Interviewer: The target is a PaaI family thioesterase from Sneathiella, with this sequence: MTQSPAMKPPPEGFVQSRTRGPFSTHNGPFYHKVEGEQFWHGLYITERHCNSRGRLHGGMMTTFADGLMATAVARANKVAAVTINLNCDICAAADIGDWLEGTARQTGLNDGFAFVEGEAWVGEKIIFSASGVFRLLEGKS

The starting design is a 65-residue minibinder: MKEDFTKEEKEKLRKQGEEVLIQKVGLTPEELKKMSLNQIANFVYNLDYKDSDIDPELLERYVNA

A model of the two together, with the target as the first chain:
């Protein structure tokens, strides 16, 4: 058991996502869980993720959605991708201390563009629904 | 030329690249076994790999060879 300063461990099966770029490191820590072809991301909402009212910032919701959907594309195609379009429909508020959890899936692929949808929740409450378009980064030979 | 890399260099790159993909993407061993070294290297190259535990000079040489 770690002696962290009163910090909650993630739910069972989640591990902290490491080896992230500076944006994700600054806005983390993010967590992930993988079971076969299924995956989830998670985040404990803290003050710095929130607006002045202590509600999860809409921009942080889109950040979380981008990570979910990019991961879905990378896992489905085994290549990296860049964001072309990102849509996030905010359904409910989330608060400091909540565990935000979500997942995503690729729904289509055409001419190197992946179409993706995802969602995130706190407990049984859906916080946002998202969709996006990603361009696959094909490798050099 | 990719043929100019030693067996040891290729093994190192594969091991390090697989670890990056596990940590950044969450790929399983089964998924990784199906991927060629070229697929792994290019995947990692197109991620933000410079914060990762991978030899960046070897990766860049391999991808650009």
């Amino acid at each position: 058991m770690t002696q962290s300063p009163a910090m909650k461990p993630p739910p069972e099966g989640f591990v902290q996502s490491r080896t992230r770029g500076p944006f994700s490191t600054h806005n983390g820590p993010f967590y992930h869980k993988v079971e076969g072809e299924q995956f989830w991301h998670g985040l404990y909402i803290t003050e710095r993720h929130c607006n002045s009212r202590g509600r999860l910032h809409g921009g942080m919701m889109t950040t979380f959605a981008d990570g979910l959907m990019a991961t879905a594309v990378a896992r489905a195609n085994k290549v990296a991708a860049v964001t072309i379009n990102l849509n996030c429909d905010i359904c409910a508020a989330a608060d400091i201390g909540d565990w935000l959890e979500g997942t995503a899936r690729q729904t289509g692929l055409n001419d190197g563009f992946a179409f993706v949808e995802g969602e995130a929740w706190v407990g049984e409450k859906i916080i946002f629904s998202a969709s996006g378009v990603f361009r696959l980064l094909e490798g050099k030979s | 030329m990719k043929e100019d890399f030693t067996k040891e260099e290729k093994e190192k790159l594969r091991k390090q690249g697989e670890e990056v993909l596990i940590q950044k993407v969450g790929l399983t061993p089964e998924e990784l076994k199906k991927m060629s070294l070229n697929q792994i290297a290019n995947f990692v190259y197109n991620l933000d790999y410079k914060d990762s535990d991978i030899d960046p000079e070897l990766l860049e040489r391999y991808v650009n060879a």

How does it sit?

Designer: Every structure here is computed, and every effect reflects a prediction about the interface rather than a measurement. On binder helix 3, Phe43 lies against target Ala74, Lys78, Val79 and Ala80, while Asn42 and Asn46 meet the target's C-terminal stretch. Binder Val25, Gly26 and Leu27 gather around target Arg75, and binder Glu31 forms a salt bridge with target Lys78.

Interviewer: What does the replacement N38W do in helix 3?

Designer: Predicted affinity falls. The asparagine only grazes target Lys140 and Ser141, and with tryptophan the binder cannot be placed reliably. The large ring may be hard to accommodate there.

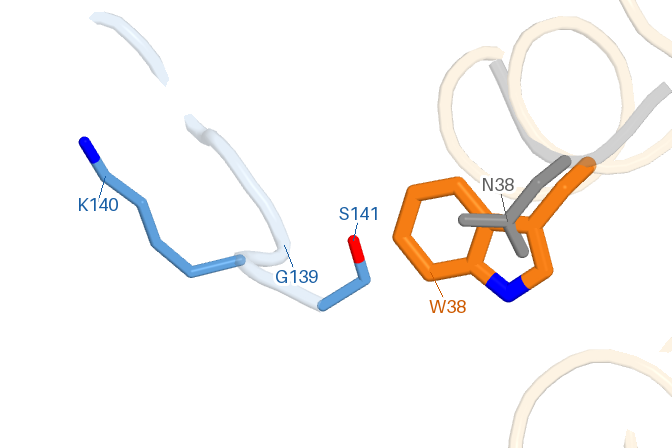
N38W near target Gly139, Lys140 and Ser141, with the old side chain gray, the new one orange and target residues blue. Throughout, dashed lines are the polar contacts of just the one model drawn; the description keeps to bonds found in a majority of the models.

Interviewer: And S52T, in the loop after helix 3?

Designer: Predicted binding is about the same. Serine has no consistent target contact, and threonine, with its extra methyl group, merely brushes target Arg20.

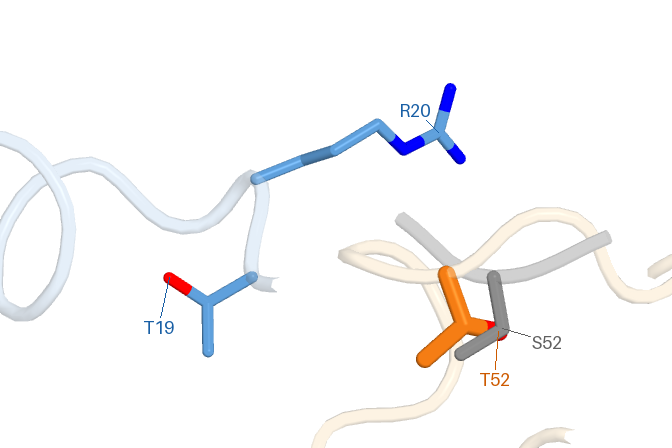
S52T beside target Thr19 and Arg20.

Interviewer: What about V63I in helix 4?

Designer: Predicted affinity holds level. Isoleucine rests against target Lys140, which valine scarcely reaches, but the closer contact brings no evident benefit.

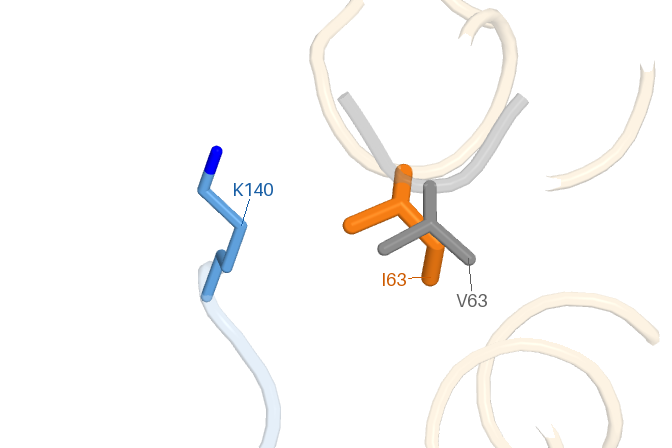
V63I beside target Lys140.

Interviewer: How does F43E fare in helix 3?

Designer: It is a far poorer predicted binder. Phenylalanine covers target Ala74, Lys78, Val79 and Ala80, whereas the glutamate mutant has no dependable placement. A charged group probably suits this largely nonpolar patch badly.

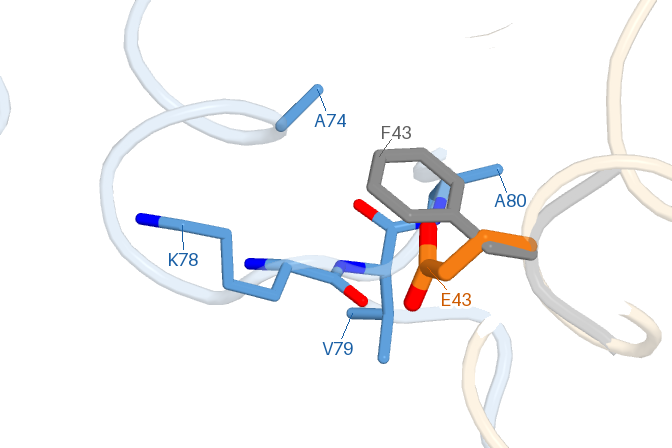
F43E laid onto the earlier design's pose, with target Ala74, Lys78, Val79 and Ala80.

Interviewer: Back in the loop after helix 3, what does D51A do?

Designer: It leaves predicted affinity essentially unchanged. Aspartate skims target Arg20, Gly21 and Pro22, and alanine settles against that arginine. The charge seems dispensable here.

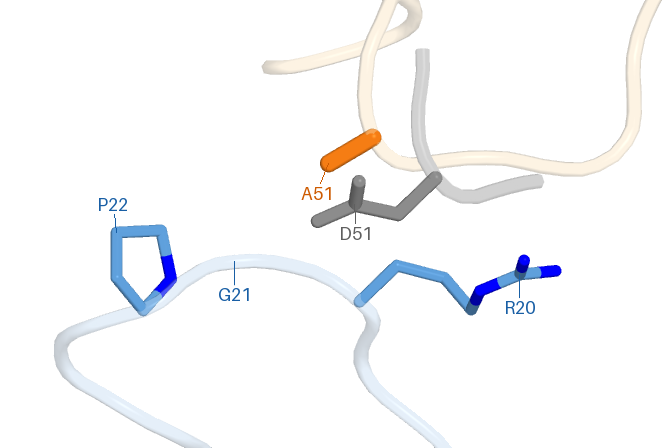
D51A with target Arg20, Gly21 and Pro22.

Interviewer: And E31S in helix 2?

Designer: Predicted binding is much weaker. Glutamate lies along target Lys78 and pairs with its charge; with serine, the binder's position becomes uncertain. Losing that salt bridge is the likely cause.

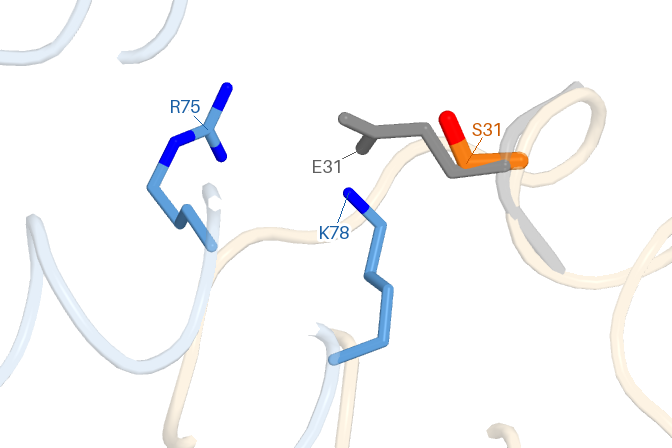
E31S laid onto the earlier design's pose, with target Arg75 and Lys78.

Interviewer: What if loop position 51 gets a longer acid, D51E?

Designer: The mutant roughly ties in silico. Glutamate leans on target Gly21, which aspartate only skims. This position appears tolerant, and the starting design remains the running best.

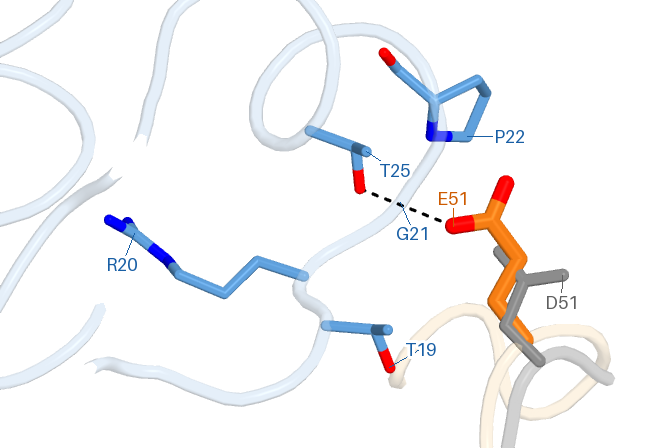
D51E near target Arg20, Gly21 and Pro22.

Interviewer: What about K2T, near the N-terminus, together with F43Y?

Designer: Predicted affinity falls sharply, and no reliable arrangement emerges. Binder Lys2 hardly reaches target Ser141, while Phe43 occupies the patch around target Val79. Tyrosine's hydroxyl may be unwelcome there, but the two effects cannot be separated.

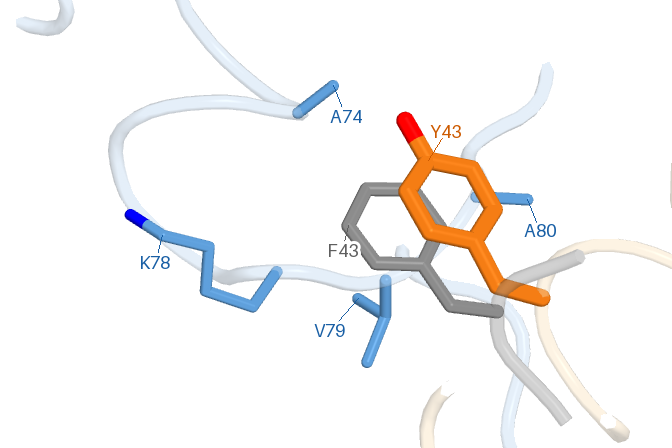
F43Y with target Ala74, Lys78, Val79 and Ala80.

Interviewer: What does K24E do in helix 1?

Designer: Predicted affinity rises, making this the running best. Lysine only grazes target Arg20 and Gly21; glutamate lies against target Ser17 and Arg18 and hydrogen-bonds to the latter's backbone. An acid plausibly suits this arginine-bearing loop better. Backbone hydrogen bonds also appear from binder Val25 to target Arg75 and from binder Asp48 to target Gly21.

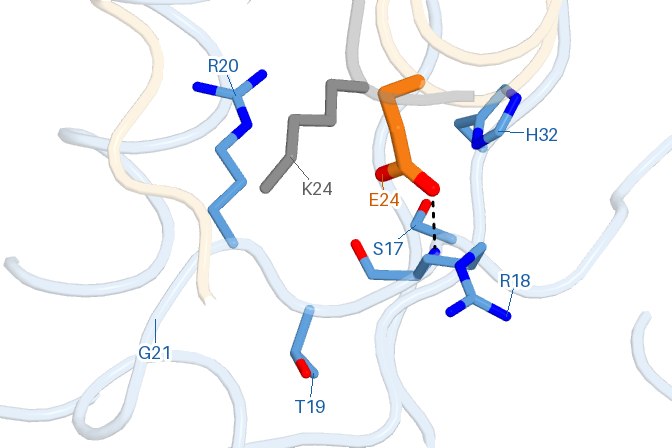
K24E beside target Ser17, Arg18, Arg20 and Gly21.

Interviewer: On that background, how does N46Q in helix 3 fare?

Designer: It outperforms the running best in silico and is kept. Asparagine touches target Leu137. Glutamine retains that contact, meets target Ala80, and hydrogen-bonds to the target backbone at Ala80 and Glu138, probably because its amide reaches farther.

Elsewhere, binder Glu24 gains a salt bridge with target Arg18, and binder Asn42 and Leu47 gain hydrogen bonds to target Lys140 and Arg20, respectively. Binder Phe43 loses contact with target Ala80, and binder Asp48 loses its backbone bond.

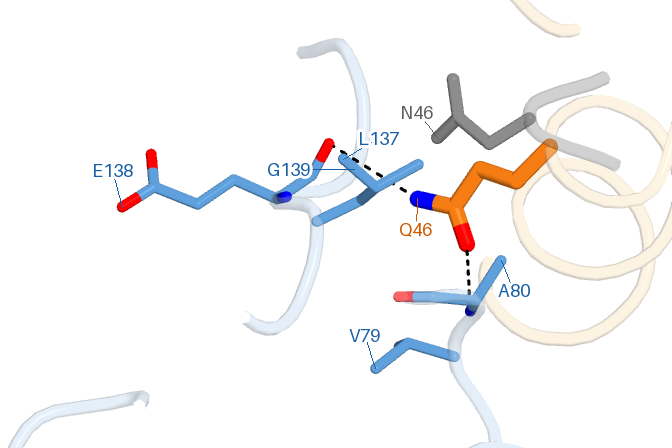
N46Q with target Ala80, Leu137 and Glu138.

Interviewer: And Y49E, in the loop after helix 3?

Designer: Predicted affinity is far lower. Tyrosine lies against target Arg18 and Arg20, but glutamate keeps only Arg20. Binder Glu24 gives up its hydrogen bond and salt bridge to target Arg18, pairing with Arg20 instead, and binder Gln23 loses its backbone bond to target His32. The ring may help hold the arginines in place, which an opposite charge alone apparently cannot do.

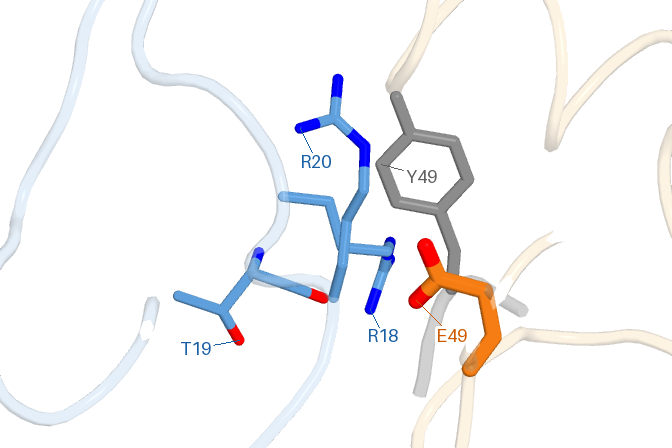
Y49E beside target Arg18, Thr19 and Arg20.

Interviewer: What comes of N42Q in helix 3?

Designer: Predicted binding hardly moves, so asparagine stays. Both amides touch target Gly139 and hydrogen-bond to the backbone of target Lys140, so extra length seems to add nothing. Binder Asp51 loses a contact with target Arg18 at no apparent cost.

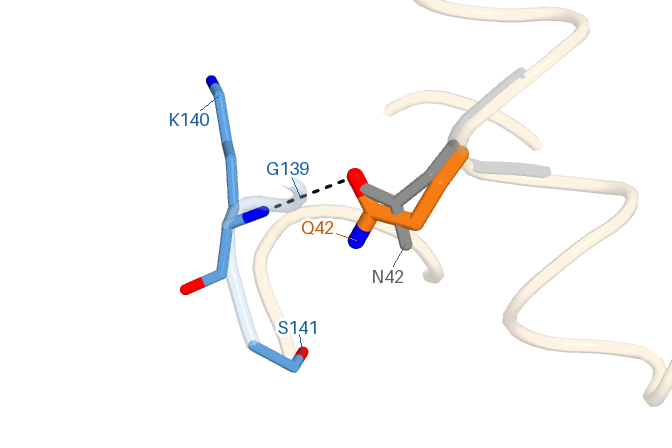
N42Q with target Gly139, Lys140 and Ser141.

Interviewer: How about V25L in helix 1, combined with F43Y?

Designer: That pair underperforms badly in silico. Binder Val25 touches target Arg75 and bonds to it through the backbone, while Phe43 covers target Ala74, Lys78 and Val79. The mutant has no trustworthy placement. Added bulk at either position could be responsible.

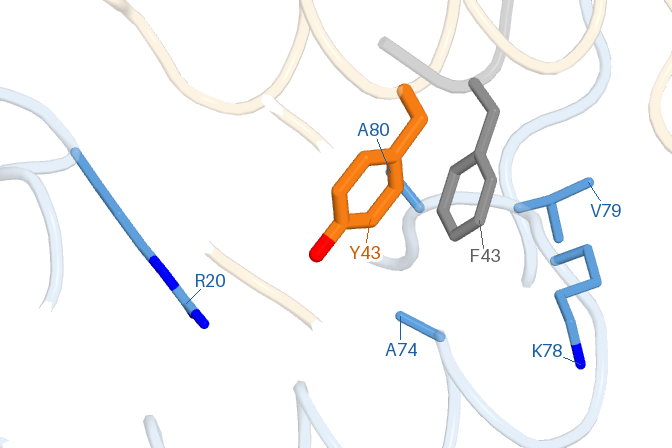
F43Y, from the pair with V25L, near target Ala74, Lys78 and Val79.

Interviewer: What does E24Q do in helix 1?

Designer: Predicted affinity falls steeply. Glutamine cannot form glutamate's salt bridge with target Arg18, and it shifts to target Thr19 and Arg20, bonding to the threonine's backbone. Binder Gln23, Gln46 and Leu47 lose hydrogen bonds, although binder Val25 and Phe43 gain nonpolar contacts. Since lysine is also less favored here, the negative charge probably matters.

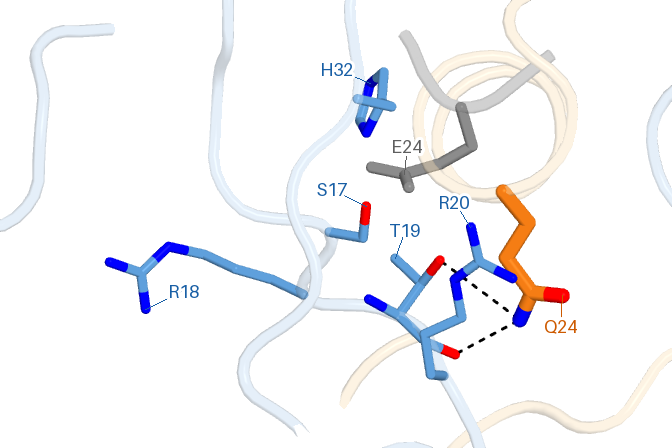
E24Q beside target Arg18, Thr19 and Arg20.

Interviewer: And G26N with M35E, in the loops flanking helix 2?

Designer: This is a much poorer predicted binder, with an uncertain position on the target. Beforehand, the glycine backbone bonds to target Arg75 and methionine rests on target Lys78. The turn may need glycine's flexibility, or the methionine's nonpolar contact may matter; neither replacement is isolated.

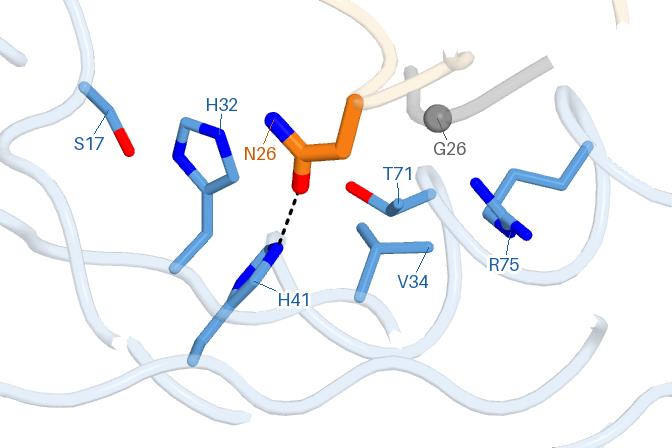
G26N near target His32, Val34 and Arg75.

Interviewer: What about E31R in helix 2 with F43H in helix 3?

Designer: Predicted binding is far weaker, and the complex cannot be modelled with confidence. Arginine puts a positive charge where glutamate pairs with target Lys78, and histidine offers a smaller, more polar ring to the patch around target Val79. Either or both could explain it.

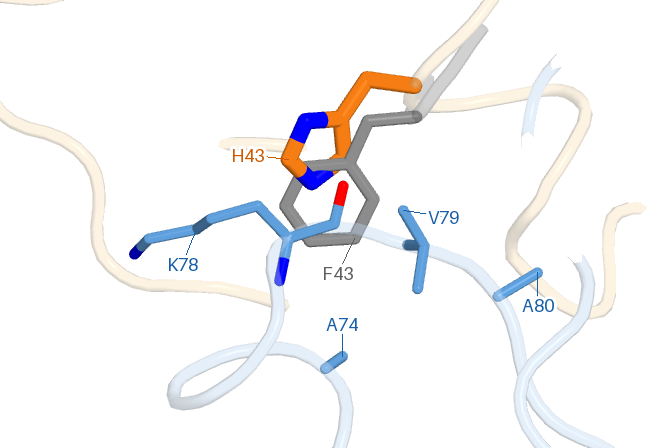
F43H with target Ala74, Lys78, Val79 and Ala80.

Interviewer: How do V20I in helix 1 and K50D in the loop after helix 3 fare together?

Designer: Predicted affinity is higher, and both join the running best. Neither valine nor isoleucine contacts the target consistently. At binder position 50, lysine shares a backbone hydrogen bond with target Thr19 and touches target Arg20 and Gly21. Aspartate keeps that bond, nestles against target Thr19 and Arg20, and adds hydrogen bonds to that threonine and the backbone of target Gly21. Binder Asp51 no longer rests against target Arg18. The new bonds are a plausible explanation, but the gain belongs to the pair.

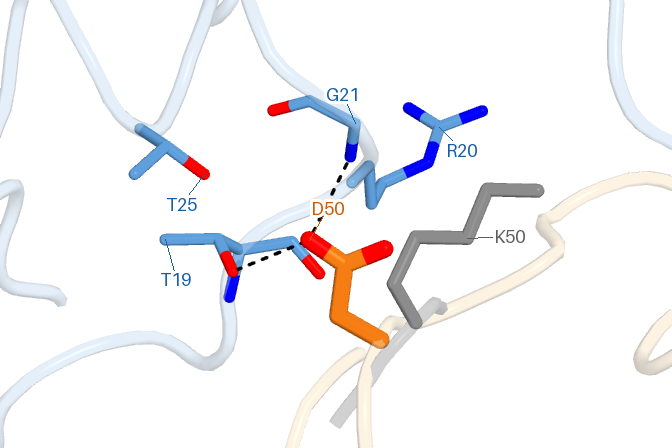
K50D beside target Thr19, Arg20 and Gly21.

Interviewer: What does V25Y do in helix 1?

Designer: Predicted affinity is much lower. Tyrosine keeps valine's backbone bond to target Arg75 and adds contact with target Thr71, Ala74 and Arg75. However, binder Glu24 loses its salt bridge to target Arg18, binder Tyr49 leaves that arginine, and binder Gln46 loses its bond to target Ala80. A larger side chain may gain local contact by nudging the rest of the binder out of position.

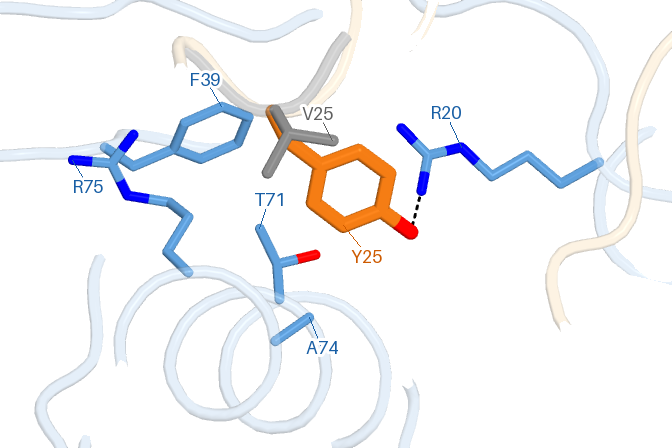
V25Y near target Thr71, Ala74 and Arg75.

Interviewer: Which design is best overall?

Designer: The one carrying V20I, K24E, N46Q and K50D. It is a far better predicted binder than the start, and its interface is modelled with confidence. Its sequence is: MKEDFTKEEKEKLRKQGEEILIQEVGLTPEELKKMSLNQIANFVYQLDYDDSDIDPELLERYVNA

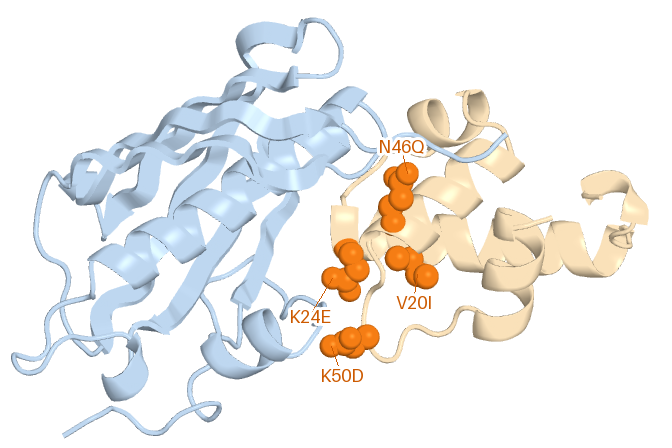
The final complex, with the target pale blue, the binder pale orange and side chains that differ from the start as orange spheres.

Interviewer: So what does this target want from a binder?

Designer: Along the target loop from Arg18 to Gly21, the predictions favor an acid at binder position 24, tyrosine at 49 and probably aspartate at 50, which is seen only alongside binder Ile20. Around target Lys78, they favor an acid at binder position 31 and phenylalanine's nonpolar ring at 43. Glutamine at binder position 46 supplies an amide long enough to reach the target backbone. Binder positions 42, 51, 52 and 63 tolerate the replacements tried.

The predictions argue against removing the binder's charge at 24 or 31, exchanging its rings at 43 or 49 for acids, or placing bulky aromatics at 25 or 38. Keeping binder Gly26 and Met35 also looks prudent, though that evidence comes from changing them together.